# Mutating a nanobody against a YbaB/EbfC family protein

The starting design is a 123-residue nanobody that sits against a largely helical surface of its target, a YbaB/EbfC family DNA-binding protein from Actinomycetes. All structures and outcomes here come from computational prediction, and none is measured.

Target sequence: MAARTRAVADRLNQVKATARDANDLAEVTVDSTGVLIDLKLSERIQRVPPDAVARAILNAAQQARVEAAKKSRDVVTEVMGPDSVAARTIAEQIEQRLQRSADEERREGIIR

Starting nanobody: EVQLVESGGGVVQPGRSLRLSCAASGFLIQFYPMHWVRQAPGKGLEWIGNILTGGITNYNPSLKSLVTISRDDSTNTLYLQMNSLRAEDTAIYYCARDLRVRGSPDVDGFDYWGKGTLVTVSS

The two are predicted to dock like this:
Amino acid sequence: MAARTRAVADRLNQVKATARDANDLAEVTVDSTGVLIDLKLSERIQRVPPDAVARAILNAAQQARVEAAKKSRDVVTEVMGPDSVAARTIAEQIEQRLQRSADEERREGIIR
Amino acid sequence: EVQLVESGGGVVQPGRSLRLSCAASGFLIQFYPMHWVRQAPGKGLEWIGNILTGGITNYNPSLKSLVTISRDDSTNTLYLQMNSLRAEDTAIYYCARDLRVRGSPDVDGFDYWGKGTLVTVSS
């Protein structure tokens, strides 16, 4: 159990996911836990309202988190075995956590 | 099944240091804000601090110089290092998982708690 937990942690430390919004205004990179580690903005942002840029960043971040969840799920499944109940449970928690992260950020933006 | 098990409590002399552990199972701790909370005899819950998914720590200002929170993702274990212990640090110490993404000192958002470990600071 300890050896598999270490292997999962080591592999997850290598996971990154990058996504762009539909209008190519923003490109976001997140790590396995959905934490933002890089953001690139197009020079075209100078020709759009700030609200459009904010939505583009949030959209790219949401897409990056979806991809990060898929990659992290694959790591857990590969290391722990695809038939493991524990692996499926942890993979589902990761997906729910990353979806909850995107939802909470949107709500906080709307509220304040 | 999600479980949190604290350990490392006991009787210690004033001025000494103590490290508490919180072993987690059923989830990976790097995906959740994790907190330490204590309850002294006859008192309410006192938030000690947390460690966020990105590794940033936050502390109750009254305890900031005395405690350090860390986490070892490879063993799925949360730690609380306490230094220069005083009689007033006598309490049951709990670890807890935060339901919220950003984490908050508000304990109402903690969805799973350990049973606690008793620390008694006495001569």

Numbering runs sequentially along each chain and follows no antibody scheme. In the binder's CDR1, Phe31 rests among target Leu12, Ser32, Thr33 and Ile94, while Leu28, Gln30 and Tyr32 lie against target Ile90, Thr33 and Arg97, respectively. The binder's backbone makes hydrogen bonds from Gly26 to target Gln93, from Phe31 to target Arg97, and from framework Ser74 to target Arg6. CDR3 adds backbone bonds from Leu99 to target Arg97 and Arg100, and from Val101 to target Glu104.

Each round mutates the incumbent, the best binder design so far.

## Round 1: leucine in place of Gln30, glutamine in place of Phe31

The predicted effect is negative, and the starting design stays. The variant has no reliable placement on the target. Putting a polar amide where a ring meets target Leu12 and Ile94 plausibly costs hydrophobic contact, though either mutation could be responsible.

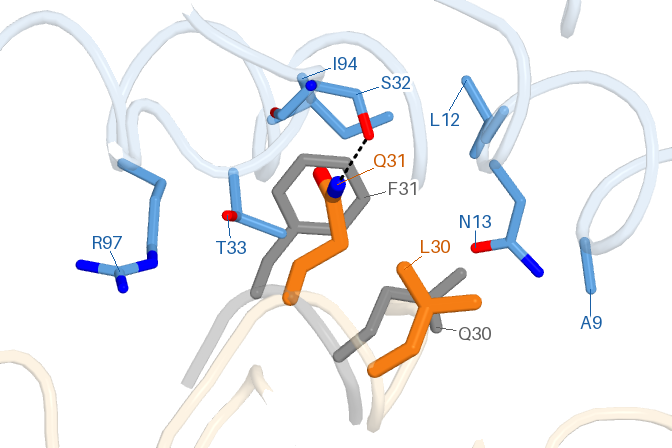
Glutamine at 31 and leucine at 30 near target Leu12, Thr33 and Ile94, with old side chains gray, new ones orange and target residues blue. In every panel, a dashed line is a polar contact in that particular model; the description keeps to bonds found in a majority of the models.

## Round 2: arginine in place of Gly26, phenylalanine in place of Leu28, lysine in place of Arg102

This variant underperforms badly in silico. Its binding mode is unresolved, but larger side chains may crowd the places where Gly26 bonds to target Gln93 and Leu28 meets target Ile90. Binder Arg102 has only glancing contact to lose.

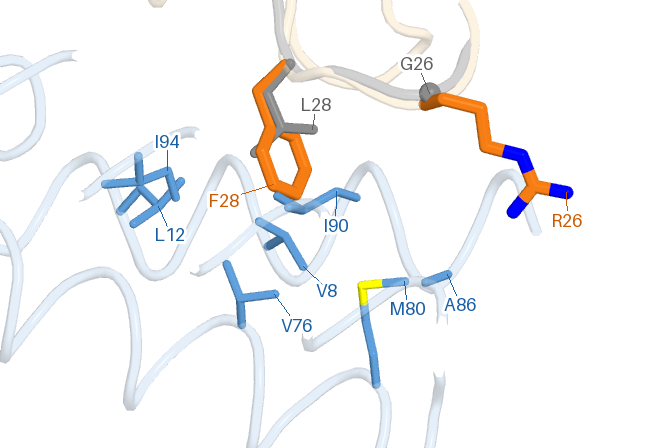
Phenylalanine at 28 and arginine at 26, overlaid on the earlier pose, with target Val76, Ala86 and Ile90.

## Round 3: glycine in place of Arg100

The mutation is predicted to strengthen binding and gives a new incumbent. The binder's arginine only grazes target Arg97 and Glu104, whereas glycine makes a backbone hydrogen bond to that Arg97. Added flexibility, or less positive charge beside a target arginine, may let the loop settle. The gain comes even though binder Val101 loses contact with target Arg100.

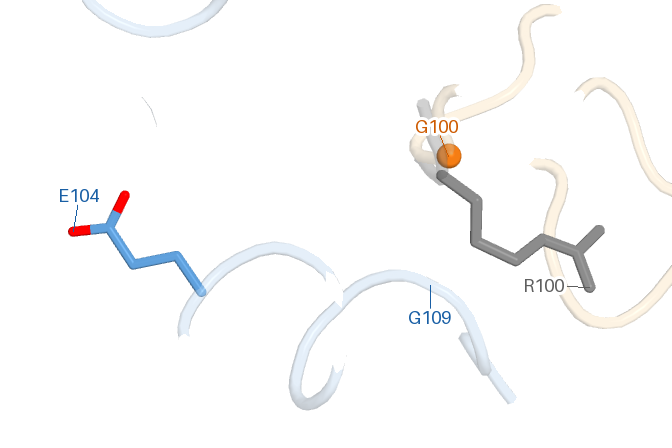
Glycine at binder position 100, with target Glu104 and Gly109.

## Round 4: valine in place of Gln30

The predicted effect is strongly negative. Gln30 leans on target Thr33, and valine alone leaves the complex without a dependable structure. A short side chain that branches next to the backbone may lack the reach or distort CDR1.

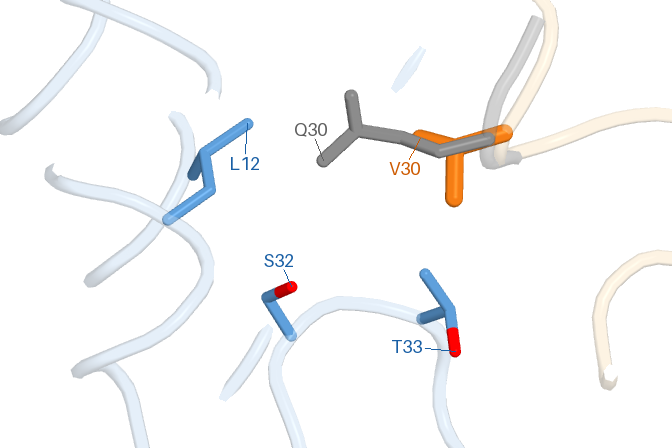
Valine at 30, with target Leu12, Ser32 and Thr33.

## Round 5: methionine in place of Gln30, tyrosine in place of Phe31, proline in place of Val101

Predicted binding is essentially unchanged, so the incumbent stays. Met30 keeps target Thr33 and also reaches Ala9 and Leu12. Tyr31 retains the phenylalanine's contacts and adds a hydrogen bond to the backbone of target Ser32. Position 101 shifts from target Glu105 to Glu104, and binder Gly100 loses its bond to target Arg97. Gains in CDR1 may be cancelling a loss in CDR3.

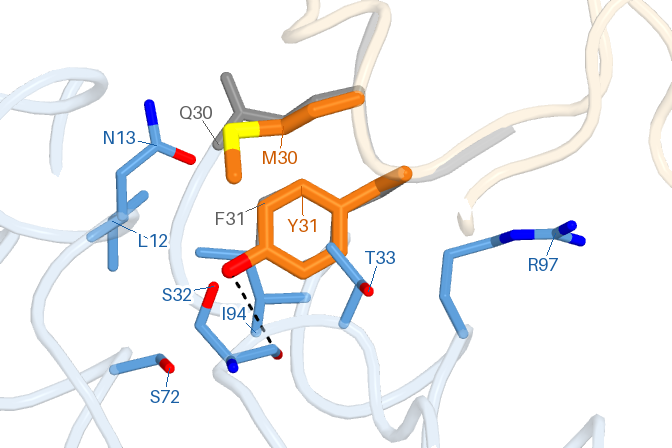
Tyrosine at 31 and methionine at 30, with target Leu12, Ser32 and Thr33.

## Round 6: glutamate in place of Tyr32, asparagine in place of Val101, valine in place of Gly109

Together these are predicted to weaken binding sharply, and no clear pose emerges. In the incumbent, Tyr32 lies against target Arg97 and Val101 against target Glu105, while Gly109 has no lasting partner. Glutamate's charge may be a poor substitute for a ring beside arginine, but this round does not isolate it.

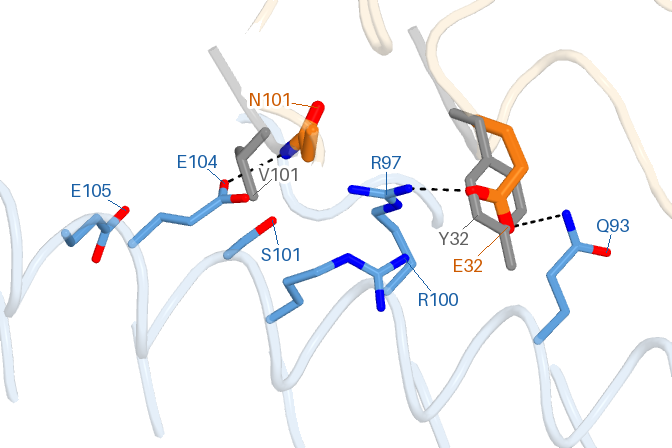
Asparagine at 101 and glutamate at 32, with target Arg97, Glu104 and Glu105.

## Round 7: isoleucine in place of Gly109

Isoleucine underperforms by a wide margin in silico, leaving the binder's position uncertain. Contacts do not explain this, since binder Gly109 makes no steady ones. CDR3 may need glycine's small size or backbone freedom to hold its shape.

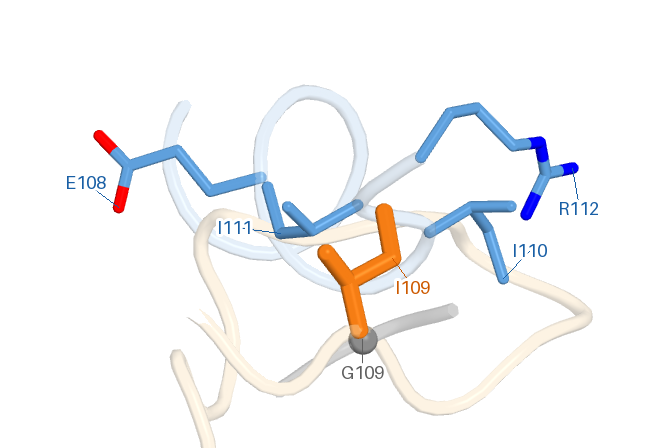
Isoleucine at 109, overlaid on the earlier pose, with target Glu108, Ile110 and Ile111.

## Round 8: proline in place of Val101

On this incumbent, the predicted effect is strongly negative. Valine rests on target Glu105, while the proline variant cannot be placed with confidence. Proline restricts the backbone, and the contrast with round 5 suggests that its effect depends on the residues that accompany it.

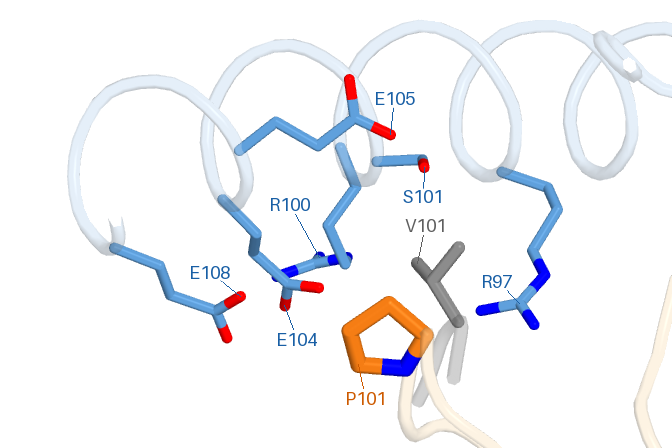
Proline at 101, with target Arg100, Glu104 and Glu105.

## Round 9: aspartate in place of Tyr32, tyrosine in place of Pro33, tyrosine in place of Gly109

This set is predicted to weaken binding greatly and yields no trustworthy complex. It removes the Tyr32 ring from target Arg97, along with a proline that brushes the same residue. Given round 7, losing binder Gly109 might be damaging enough by itself.

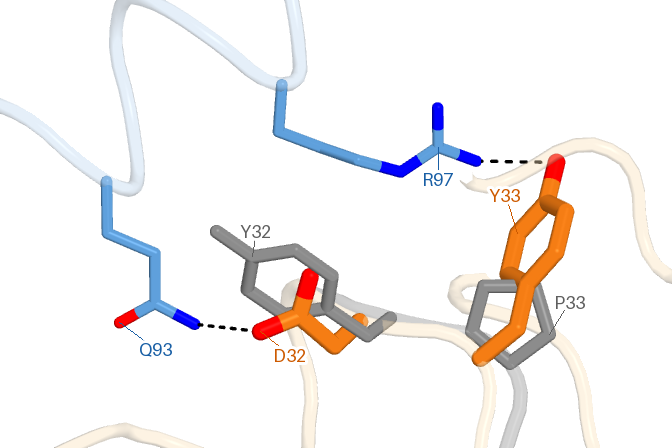
Aspartate at 32 and tyrosine at 33, with target Gln93 and Arg97.

## Round 10: glutamine in place of Phe27, arginine in place of Phe31, valine in place of Gly100

In silico, the variant underperforms heavily and finds no settled pose. Phe27 only skims target Gln93, so the other positions have more contact to lose. Arginine would bring charge against target Leu12 and Ile94, and valine may disturb the backbone bond from Gly100 to target Arg97.

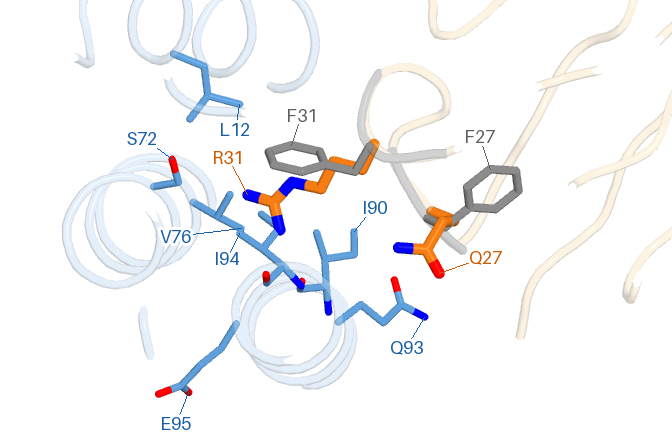
Arginine at 31 and glutamine at 27, overlaid on the earlier pose, with target Leu12, Gln93 and Ile94.

## Round 11: methionine in place of Gln30, tyrosine in place of Phe31, aspartate in place of Leu99

The predicted effect is positive, and all three join Gly100 in the incumbent. Met30 touches target Leu12 as well as Thr33, and Tyr31 preserves the ring's contacts. Asp99 keeps the backbone bonds to target Arg97 and Arg100 and adds a salt bridge to the latter. An acid suits this basic patch, although the credit cannot be assigned to any one mutation.

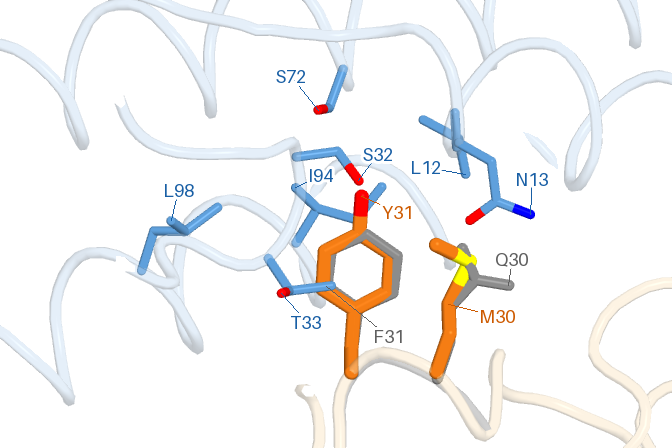
Tyrosine at 31 and methionine at 30, with target Leu12, Thr33 and Ile94.

## Round 12: methionine in place of Phe27, arginine in place of Tyr31, tyrosine in place of Asp99

These mutations are predicted to weaken binding severely. With no reliable structure, the likeliest causes are the loss of the ring against target Leu12 and Ile94 and of the salt bridge to target Arg100. Phe27 has little contact to give up.

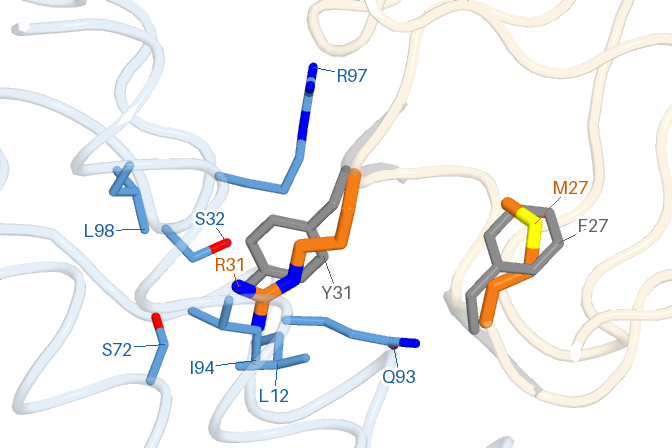
Arginine at 31 and methionine at 27, overlaid on the earlier pose, with target Leu12, Gln93 and Ile94.

## Round 13: threonine in place of Phe27, proline in place of Val101

The pair outperforms the incumbent in silico and is carried forward. Small, polar Thr27 hydrogen-bonds to target Gln93, which phenylalanine hardly reaches. Pro101 trades the valine's current contacts, target Ser101 and Glu104, for nonpolar Ile110.

In this design, Asp99 makes its salt bridge with target Arg97, and Tyr31 also touches target Leu98 and hydrogen-bonds to target Ser72 and the Ser32 backbone. Proline may fit better in these surroundings than in round 8, or threonine may supply the gain.

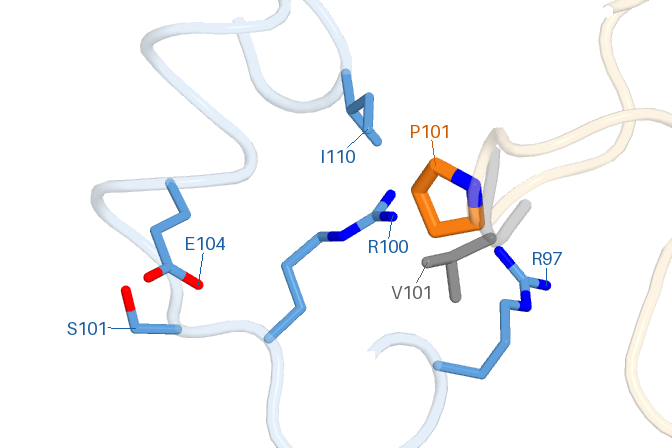
Proline at 101, with target Ser101, Glu104 and Ile110.

## Round 14: glutamine in place of Arg102

The predicted effect is about neutral, and the incumbent is retained. Arginine only brushes target Ile110 and glutamine has no consistent partner, suggesting that this side chain contributes little.

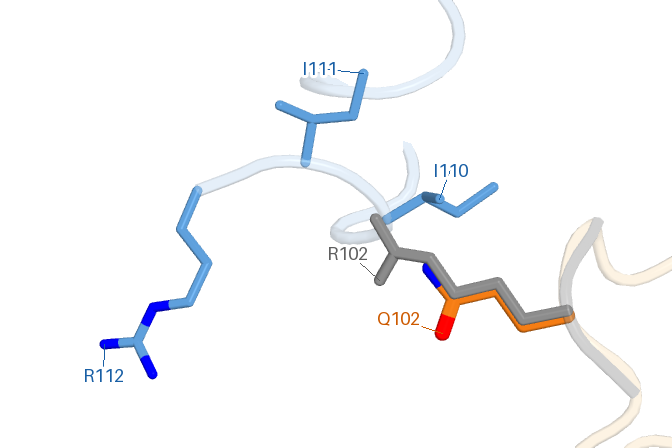
Glutamine at 102, with target Ile110, Ile111 and Arg112.

## Round 15: alanine in place of Gly26, glutamine in place of Tyr31, tryptophan in place of Arg102

The combination has a large negative predicted effect and no well-defined binding mode. Glutamine probably cannot fill the ring's space among target Leu12, Ile94 and Leu98. Alanine could also upset the backbone bond to target Gln93, and tryptophan's bulk may contribute.

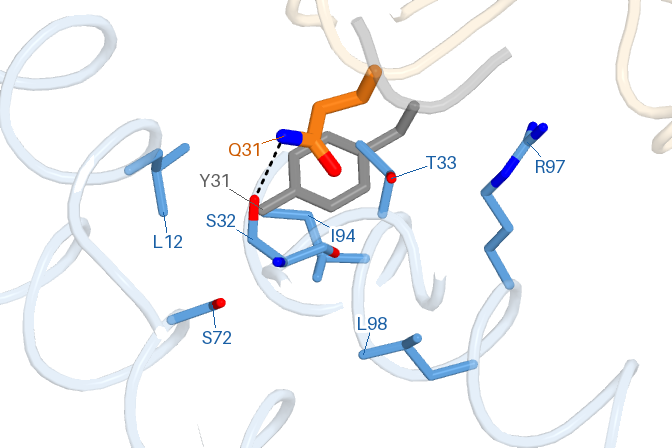
Glutamine at 31, with target Leu12, Ile94 and Leu98.

## Round 16: leucine in place of Tyr31

Leucine alone is predicted to weaken binding greatly, and the pose becomes uncertain. It lacks both the flat ring that meets target Leu12, Ile94 and Leu98 and the hydroxyl for bonding to target Ser32 and Ser72. Hydrophobicity by itself appears insufficient here.

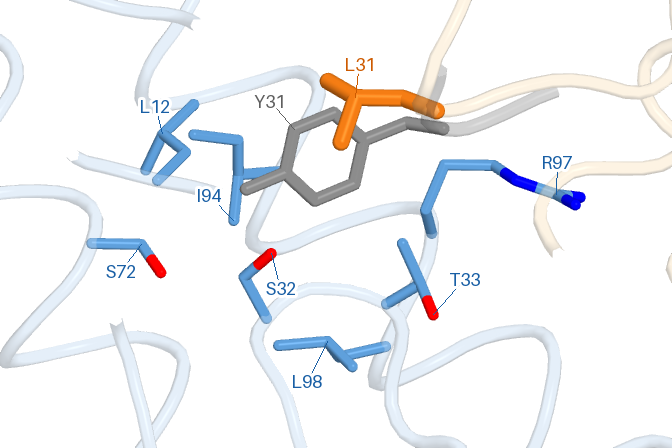
Leucine at 31, with target Leu12, Ser32, Ser72 and Ile94.

## Round 17: phenylalanine in place of Thr27, methionine in place of Tyr31, proline in place of Asp99

This variant underperforms markedly in silico and is not kept. No convincing placement is found. It gives up the threonine that bonds to target Gln93, the aromatic ring at 31 and the salt bridge to target Arg97, any of which could matter.

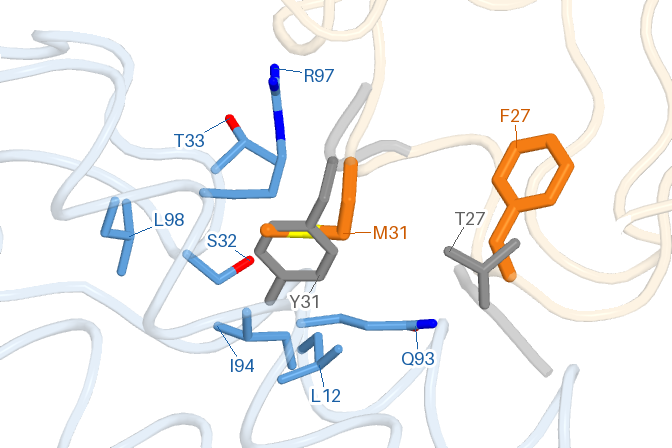
Methionine at 31 and phenylalanine at 27, with target Leu12, Gln93 and Arg97.

## The final design and what the target wants

The best design is the incumbent from round 13, which far outperforms the start in silico, with a moderately confident predicted interface. It carries Thr27, Met30, Tyr31, Asp99, Gly100 and Pro101.

Final nanobody: EVQLVESGGGVVQPGRSLRLSCAASGTLIMYYPMHWVRQAPGKGLEWIGNILTGGITNYNPSLKSLVTISRDDSTNTLYLQMNSLRAEDTAIYYCARDDGPRGSPDVDGFDYWGKGTLVTVSS

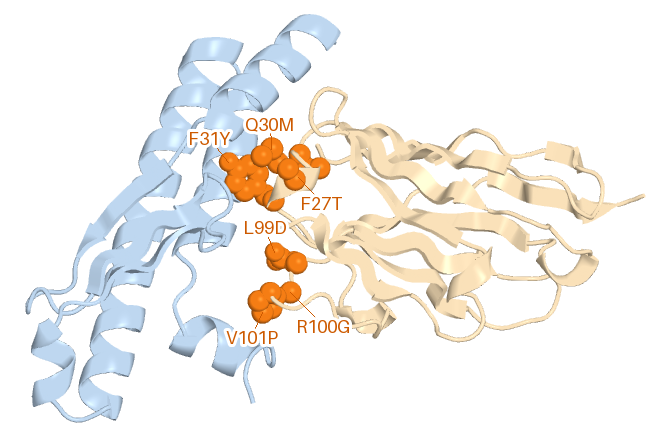
The final complex, with the target pale blue, the binder pale orange and side chains that differ from the start as orange spheres.

The predictions favor an aromatic residue at binder position 31, where tyrosine meets target Leu12, Ile94 and Leu98 and can hydrogen-bond to Ser32 and Ser72. Every variant without a ring there fares worse. Around it, the favored CDR1 has a long, flexible side chain at 30 for target Leu12 and Thr33 and a small polar one at 27 for target Gln93. It also keeps Gly26, Leu28 and Tyr32, although these are only ever mutated in combination. The contact from framework Ser74 to target Arg6 persists and is untested.

In CDR3, the predictions favor engaging target Arg97 with an acid at 99 and glycine at 100, of which only the glycine's benefit is isolated. Proline at 101 depends on context, and position 102 accepts arginine or glutamine. The predictions argue against valine at 30 and bulk in place of binder Gly109, and more tentatively against an acid in place of Tyr32.